# Changes to an antibody Fv against an AraC-type domain protein

The target is an AraC-type arabinose-binding/dimerisation domain-containing protein from Bacillales.

Target sequence: METKETPNVLDEKVKNSAAVLQMANAKVMNIQLRKGESIPEHHADAEVVIVVRKGRVQFTSEGETLEATPENVLHLAPMEKHQLLAAEDSDLLVFQIKA

Starting Fv, numbered sequentially along each chain: VH: QVQLQQSGADLVRPGASVKLSCTASGFPITMDEIHWVKQRPEQGLEWIGRINPGTGDTKYAPKFQDKATLTADTSSNTAYLQLSSLTSEDTAVYYCGRGHYISSWGQGTTLTVSS VL: DIVMTQSQKLMSTSVGDRVSITCKASQIVKDNVAWYQQKPGQSPKPLIYLASTRNTGVPDRFTGSGSGTDFTLTINNVQSDDLADYFCLQYYSYPYTFGAGTKLELK

Here is the predicted structure of the unmutated complex.
């Protein structure tokens, strides 16, 4: 078993994206955003699961918008385009899982 | 500290082309959306389009589809707006901006197309 | 294209007043509305996004409200520094569209 560090860098950067773990069929990313920062529309060739550790982020996919918070989990289907906008300083784990 | 530094004012003749630049500091443009906006006193603010430099994807307002070309050079952290077949209608201030709702703006570039 | 209508082109006010600037979308844009302040010779300054969320550094006297199609920027206790043009933006769908603007000036 192992741990991977995901230190908060928002004192120095307005936003950051880093790979955390790579497994045979899954990848874990850490995304950190200052309030008002966004990640452009993109997609992944994988199931995407979003877990918010801190903050509040609006996800927009195909005209539909949902708010990701520490109290929910967001799922995106393969090739589903999505865009992120932080309503607060936020920290997310992004799980990309292939079948 | 996020900053967008645009190229200086330009004076061009009708029928020519021009390429306006927008250099980012404090963030990599590969993690952002770069938007371009036209402003004329009587016409207000008009969204031209945006580029996602990380993927190369572009979107244009229909009005600008045949007028504007958006490109980016990620190695210089610079986005570009090329305007073709210039007319007096293209005389304006052009802004670049970043973020999904355009959260930061460059200082603007004044383009004058002389008749 | 979604049309953003600011019905008030010019508003006259006094320091200390409360002013409400409206913006109406021709279609539902949910809360994907931003507000900008622009002074002569300057680029737009972001005030509000997500219809009601203040950008960092924006004073509490600026308040955004509304959802769907009807949006309001309210300025409480107007200061002389608030005299500017104010624009709404919908960023719900392409193409992005701005309102024509509302100029705030002293009586």
């Amino acid at each position: 078993m192992e741990t991977k560090e995901t230190p908060n860098v928002l004192d120095e950067k307005v936003k950051n994206s880093a790979a955390v773990l790579q497994m045979a069929n899954a990848k874990v990313m850490n995304i950190q955003l200052r309030k008002g920062e966004s990640i452009p529309e993109h997609h992944a060739d994988a199931e995407v699961v979003i877990v918010v550790r801190k903050g509040r982020v609006q996800f927009t996919s195909e005209g539909e918008t949902l708010e990701a918070t520490p109290e929910n989990v967001l799922h995106l289907a393969p090739m589903e385009k999505h865009q992120l906008l932080a309503a607060e300083d936020s920290d997310l784990l992004v799980f990309q899982i292939k079948a | 500290q996020v900053q967008l530094q645009q190229s200086g004012a330009d004076l061009v003749r009708p029928g020519a082309s021009v390429k306006l630049s927008c250099t980012a500091s404090g963030f990599p443009i590969t993690m952002d959306e770069i938007h371009w906006v036209k402003q004329r006193p009587e016409q207000g603010l008009e969204w031209i389009g945006r580029i996602n430099p990380g993927t190369g994807d572009t979107k244009y307002a229909p009005k600008f589809q045949d007028k504007a070309t958006l490109t980016a050079d990620t190695s210089s952290n610079t986005a570009y707006l090329q305007l073709s077949s210039l007319t007096s209608e293209d005389t304006a201030v052009y802004y670049c901006g970043r973020g999904h709702y355009i959260s930061s703006w460059g200082q603007g570039t004044t383009l004058t197309v002389s008749s | 294209d979604i049309v953003m209508t600011q019905s008030q082109k010019l508003m006259s006010t006094s320091v200390g007043d409360r002013v409400s600037i409206t913006c109406k979308a021709s279609q539902i844009v949910k809360d994907n509305v931003a507000w900008y302040q622009q002074k002569p010779g300057q680029s737009p300054k972001p005030l509000i996004y997500l219809a009601s969320t203040r950008n960092t550094g924006v004073p509490d006297r600026f308040t955004g409200s509304g959802s769907g199609t009807d949006f309001t920027l309210t300025i409480n206790n107007v200061q002389s520094d608030d005299l500017a043009d104010y624009f709404c933006l919908q960023y719900y769908s392409y193409p992005y569209t701005f309102g024509a603007g509302t100029k705030l000036e002293l009586k």

All structures here are computed, and the effects on binding are predictions that no experiment has tested.

Step 1. VH M31H sharply reduces predicted binding. Met31, in CDR-H1, lies against target Lys15 and Asn16, and its backbone hydrogen-bonds to Lys15. With histidine, the Fv cannot be placed reliably. A rigid, polar ring may fit poorly where a flexible chain lay.

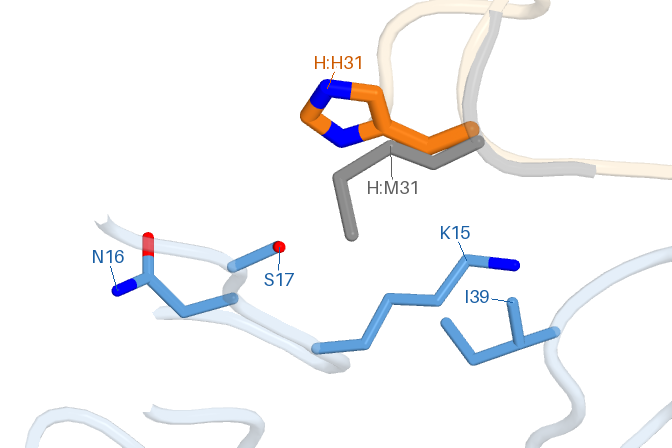
VH M31H with target Lys15 and Asn16; in close-ups the old side chain is gray, the new one orange and the target's residues blue. Dashes in these pictures mark polar contacts in a single prediction; the text follows the consensus of the predictions, so the two can differ.

Step 2. With VH D32Y, predicted binding falls steeply. Asp32 in CDR-H1 forms a salt bridge with target Lys15, although it also sits near the like-charged target Glu37. The variant has no dependable pose. Losing the bridge and adding bulk probably outweigh any relief from repulsion.

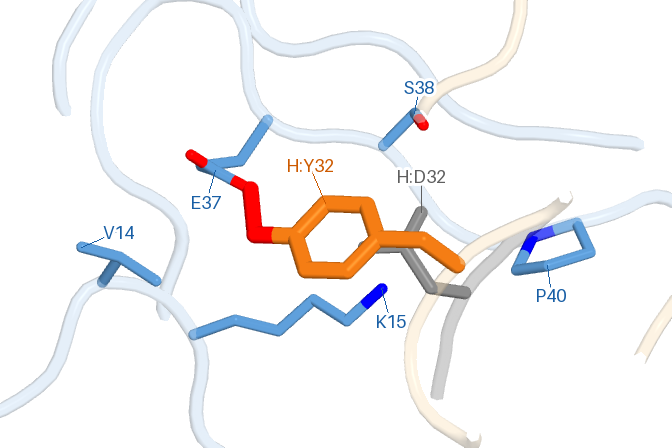
VH D32Y with target Lys15 and Glu37.

Step 3. VL Y91V greatly reduces predicted binding. Tyr91 in CDR-L3 only grazes target Leu85, which does not explain why the valine variant lacks a clear pose. The ring might support neighboring binder loops.

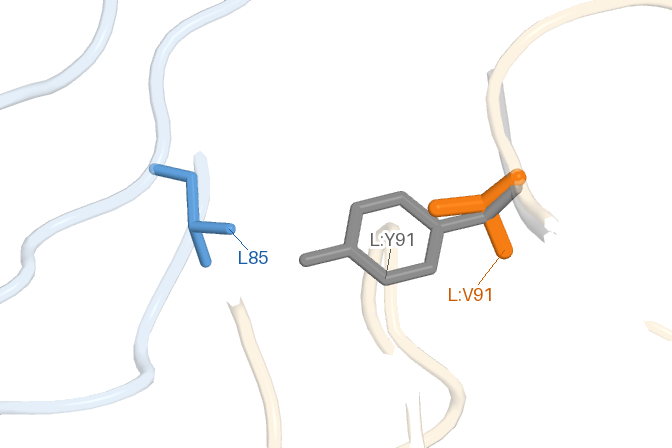
VL Y91V, overlaid on the earlier design's pose, with target Leu85.

Step 4. Together, VH M31D and VL D31Y leave predicted binding much reduced. The first puts a short, charged side chain where methionine meets target Lys15 and Asn16; the second adds bulk to CDR-L1, which brushes target Gln58. No reliable complex emerges. Losing methionine fits step 1, but either change could be responsible.

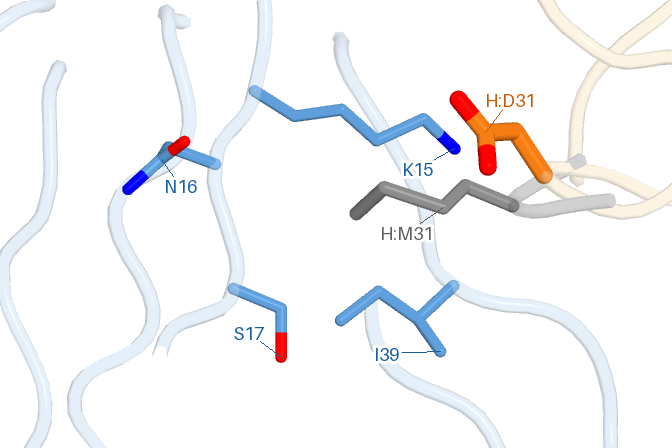
VH M31D with target Lys15 and Asn16.

Step 5. VL L50P causes a large drop in predicted binding. Leu50 in CDR-L2 makes a hydrophobic contact with target Leu85, and with proline the placement becomes uncertain. Proline has less reach and restricts the backbone, so it may disturb both contact and loop.

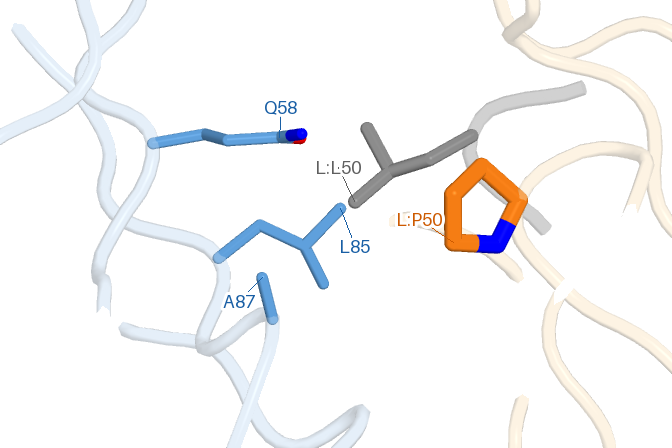
VL L50P with target Gln58, Leu85 and Ala87.

Step 6. VH R98L, H100I and Y101W, with VL R54S, reduce predicted binding. In CDR-H3, Arg98 pairs with target Glu37, His100 hydrogen-bonds to target Ser38 and Gln83, and Tyr101 covers target Gly36 and Leu85. In CDR-L2, the Arg54 backbone bonds to target Lys35. The new pose is unresolved. Leucine and isoleucine cannot supply the side-chain bonds to Glu37 and Gln83, a plausible cost, though no change is isolated.

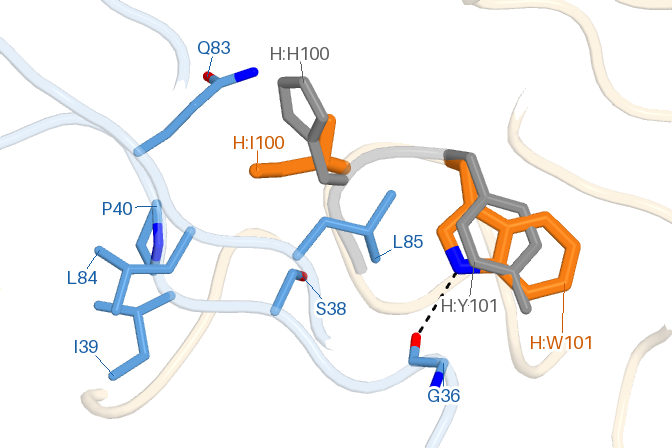
VH H100I and Y101W with target Gly36, Ser38, Gln83 and Leu85.

Step 7. When VH R98T and Y101P join VL Y49N and L50W, predicted binding is heavily reduced. Framework residue VL Tyr49 rests on target Gly36 and Leu85 and hydrogen-bonds to the backbone of target Gly36 and Ala86. The set removes the Arg98 salt bridge and reshapes the cluster around Leu85, leaving no trustworthy pose and no single culprit.

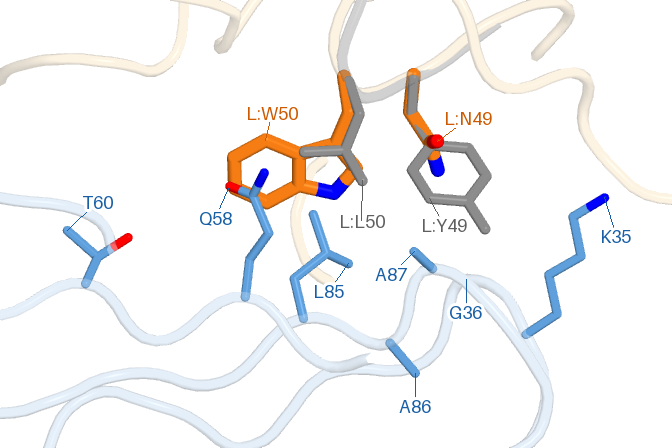
VL L50W and Y49N, overlaid on the earlier design's pose, with target Gly36, Leu85 and Ala86.

Step 8. VL Y49F improves predicted binding. Removing the hydroxyl forfeits the bonds to the target backbone, but the ring keeps its contact with Gly36 and Leu85 and now also meets target Lys35 and Ala87. Elsewhere, VH Asp32 loses some packing against target Lys15. A close-fitting ring seems worth more here than buried hydrogen bonds, which must repay the cost of shedding water. This variant becomes the working design.

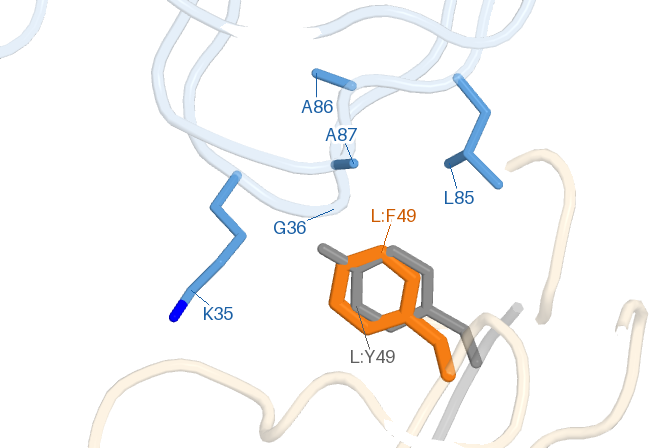
VL Y49F with target Lys35, Gly36, Leu85 and Ala87.

Step 9. VH N52F with VL N32E markedly reduces predicted binding. In CDR-H2, phenylalanine presses against target Pro40 and Glu41, which asparagine only skimmed. In CDR-L1, a faint contact with target Gln58 gives way to an equally faint one with target Thr65. These contacts do not account for the loss, but they show that added packing is no guarantee of a gain.

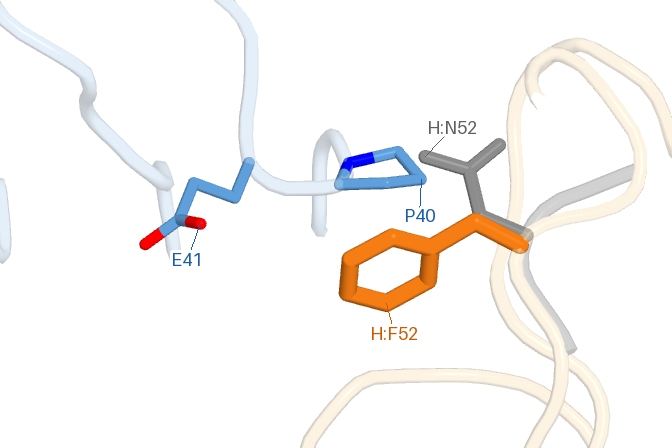
VH N52F with target Pro40 and Glu41.

Step 10. Under VH R98I, predicted binding is far weaker. Arg98 sits close to the like-charged target Lys15 but forms a salt bridge with target Glu37. Isoleucine can do neither, and the model finds no convincing pose. This isolated change suggests that the bridge is worth the repulsion, consistent with steps 6 and 7.

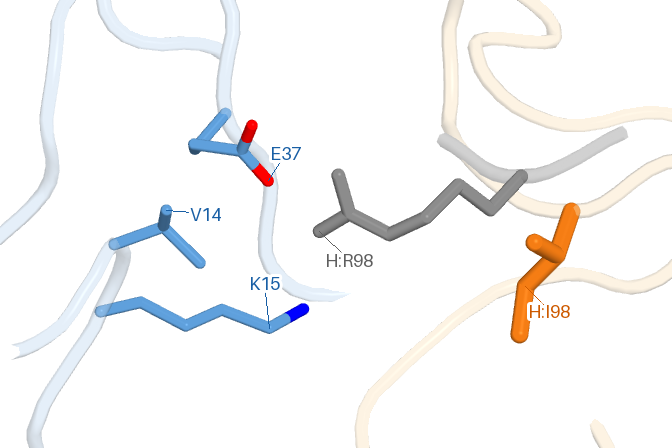
VH R98I with target Lys15 and Glu37.

Step 11. VL K30E and F49S together cut predicted binding severely. Lys30 in CDR-L1 is only just in contact with target Gly63, whereas Phe49 covers a broad patch. The variant cannot be positioned with confidence. Small, polar serine is the likelier cause, though the charge reversal may contribute.

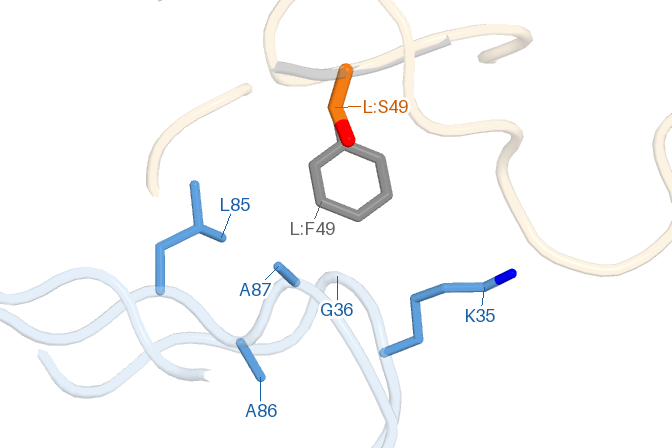
VL F49S, overlaid on the earlier design's pose, with target Lys35, Gly36, Leu85 and Ala87.

Step 12. For VL K30V, F49L, R54T and Y91N, predicted binding is strongly reduced. The changes replace the lysine near target Gly63, the arginine beside target Lys35 and both rings near target Leu85. No clear pose remains. Leucine may be a poor substitute for a flat ring, but losing Tyr91 was costly by itself in step 3, so the cause stays open.

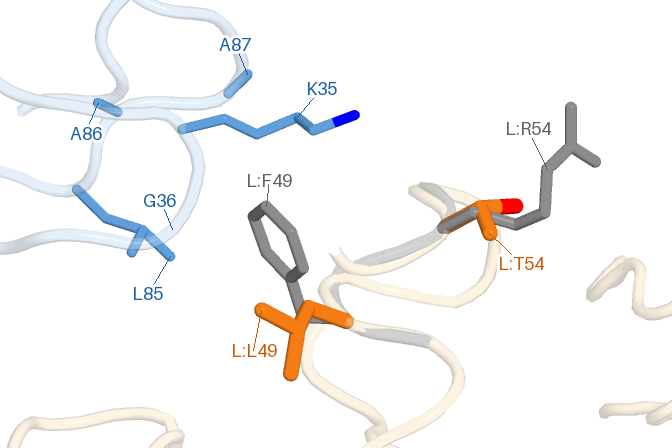
VL F49L and R54T, overlaid on the earlier design's pose, with target Lys35, Gly36 and Leu85.

Step 13. Combining VH H100Q with VL D31N improves predicted binding. Gln100 keeps the backbone hydrogen bond to target Ser38 and the contact with target Gln83, and also reaches target Leu85. VL Asn31 still only brushes target Gln58, but its neighbor Asn32 gains a hydrogen bond to that residue, while VH Glu33 loses its packing against target Pro40. Glutamine's flexibility and the removal of a charge near Gln58 could each help. Both changes enter the working design.

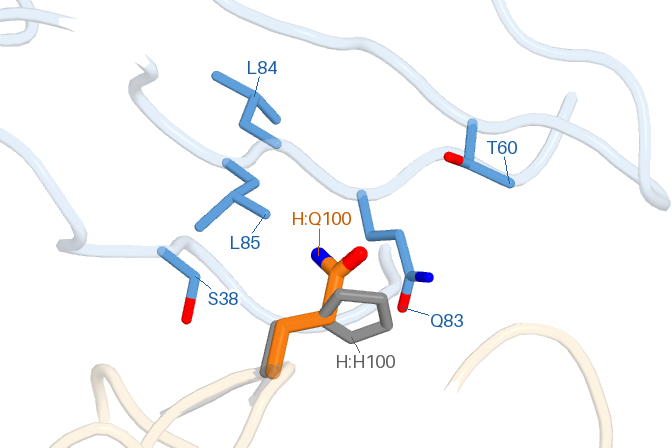
VH H100Q with target Ser38, Gln83 and Leu85.

Step 14. With VH N52Q and VL T53E, predicted binding is improved. The longer Gln52 settles against target Pro40. In CDR-L2, Thr53 had only slight contact with target Lys35 and Ala87; glutamate lies against Ala87 and forms a salt bridge with target Arg56. The charge pair is an appealing explanation, although the changes are not tested separately. Both are carried forward.

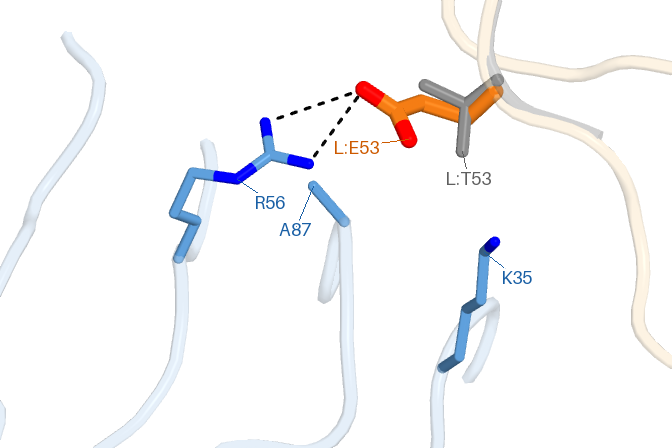
VL T53E with target Lys35, Arg56 and Ala87.

Step 15. VL F49V reduces predicted binding by a wide margin. Where phenylalanine spanned target Lys35, Gly36, Leu85 and Ala87, valine just grazes Leu85, and VL Glu53 also loses its packing against Ala87. Hydrophobicity alone appears insufficient: the site seems to need the breadth of a ring, which also fits steps 7, 11 and 12.

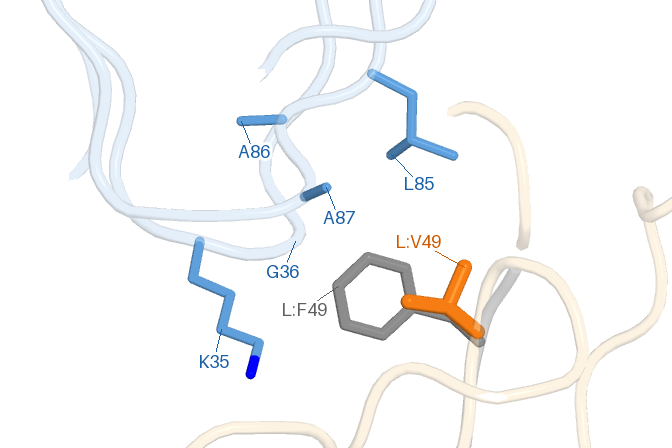
VL F49V with target Lys35, Gly36, Leu85 and Ala87.

Step 16. VH M31Q and R98E, with VL L50R and T56E, bring a large reduction in predicted binding. Glutamine replaces the methionine against target Lys15, and an acid replaces the partner of target Glu37. In CDR-L2, a charge replaces the leucine against target Leu85 and Ala87, and another acid replaces a threonine that skims target Lys35. The pose is uncertain, and several of these changes could be to blame.

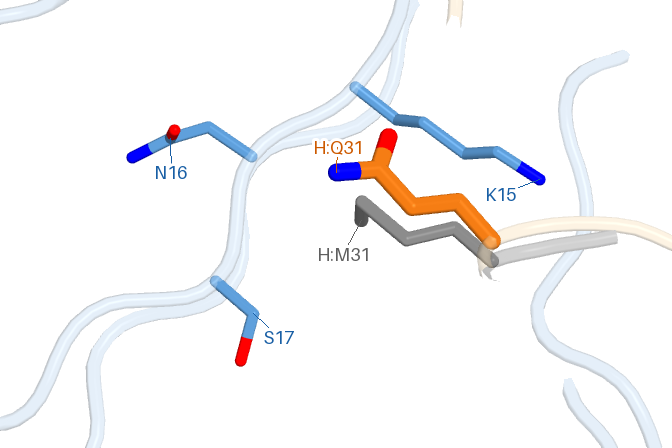
VH M31Q, overlaid on the earlier design's pose, with target Lys15 and Asn16.

Step 17. VH P28D, Y101A and S103N, with VL Y92M, improve predicted binding. VH position 28 in CDR-H1 has no lasting target contact before or after. In CDR-H3, Ala101 gives up most of tyrosine's contact with target Gly36 and Leu85, while Asn103 turns a glancing contact into a hydrogen bond to the Gly36 backbone. In CDR-L3, Met92 lies against target Gly63 and Thr65, where tyrosine only brushed Gly63. VL Lys30 trades a hydrogen bond to the Gly63 backbone for contact with Thr65, and VL Leu50 reaches target Gln58. The gains may offset the lost ring, but no change can be credited alone. All four are kept.

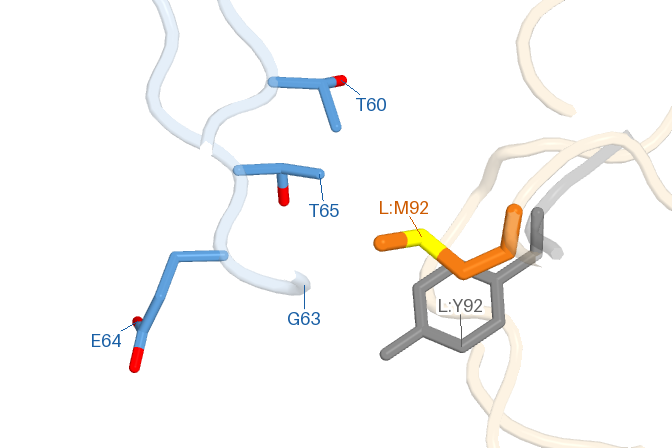
VL Y92M with target Gly63 and Thr65.

The design from step 17 is the best overall, with a confidently modeled interface and predicted binding greatly improved over the start. It carries VH P28D, N52Q, H100Q, Y101A and S103N, and VL D31N, Y49F, T53E and Y92M.

Final sequence: VH: QVQLQQSGADLVRPGASVKLSCTASGFDITMDEIHWVKQRPEQGLEWIGRIQPGTGDTKYAPKFQDKATLTADTSSNTAYLQLSSLTSEDTAVYYCGRGQAINSWGQGTTLTVSS VL: DIVMTQSQKLMSTSVGDRVSITCKASQIVKNNVAWYQQKPGQSPKPLIFLASERNTGVPDRFTGSGSGTDFTLTINNVQSDDLADYFCLQYMSYPYTFGAGTKLELK

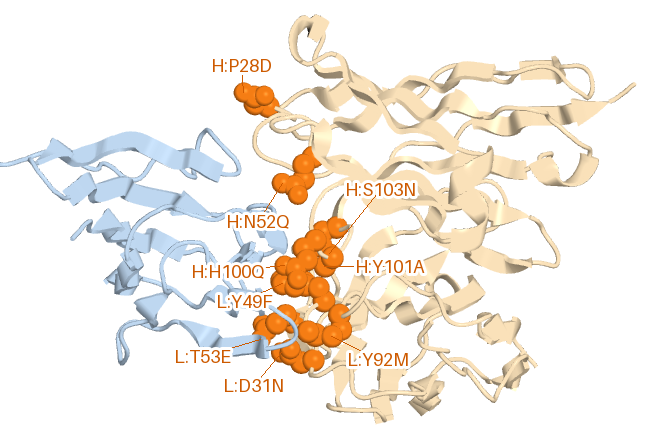
The whole final complex, with the target pale blue, the binder pale orange and the side chains that differ from the start as orange spheres.

The predictions favor nonpolar cover over target Gly36, Leu85 and Ala87, with phenylalanine at VL 49, leucine at VL 50 and tyrosine retained at VL 91. At target Lys15 and Glu37, they favor complementary charges from VH Asp32 and Arg98, with flexible VH Met31 alongside. Single changes support each of these choices.

Changes made in groups give less certain guidance. They favor an acid at VL 53 facing target Arg56, glutamines at VH 52 and 100 reaching target Pro40 and Gln83, asparagine at VH 103 for the Gly36 backbone, asparagines at VL 31 and 32 for target Gln58, and methionine at VL 92 against target Gly63 and Thr65. The tyrosine at VH 101 appears dispensable in that setting.

The predictions argue against small side chains at VL 49 or 91, proline at VL 50, a ring at VH 31 or 32, and giving up either VH salt bridge to escape a nearby like charge.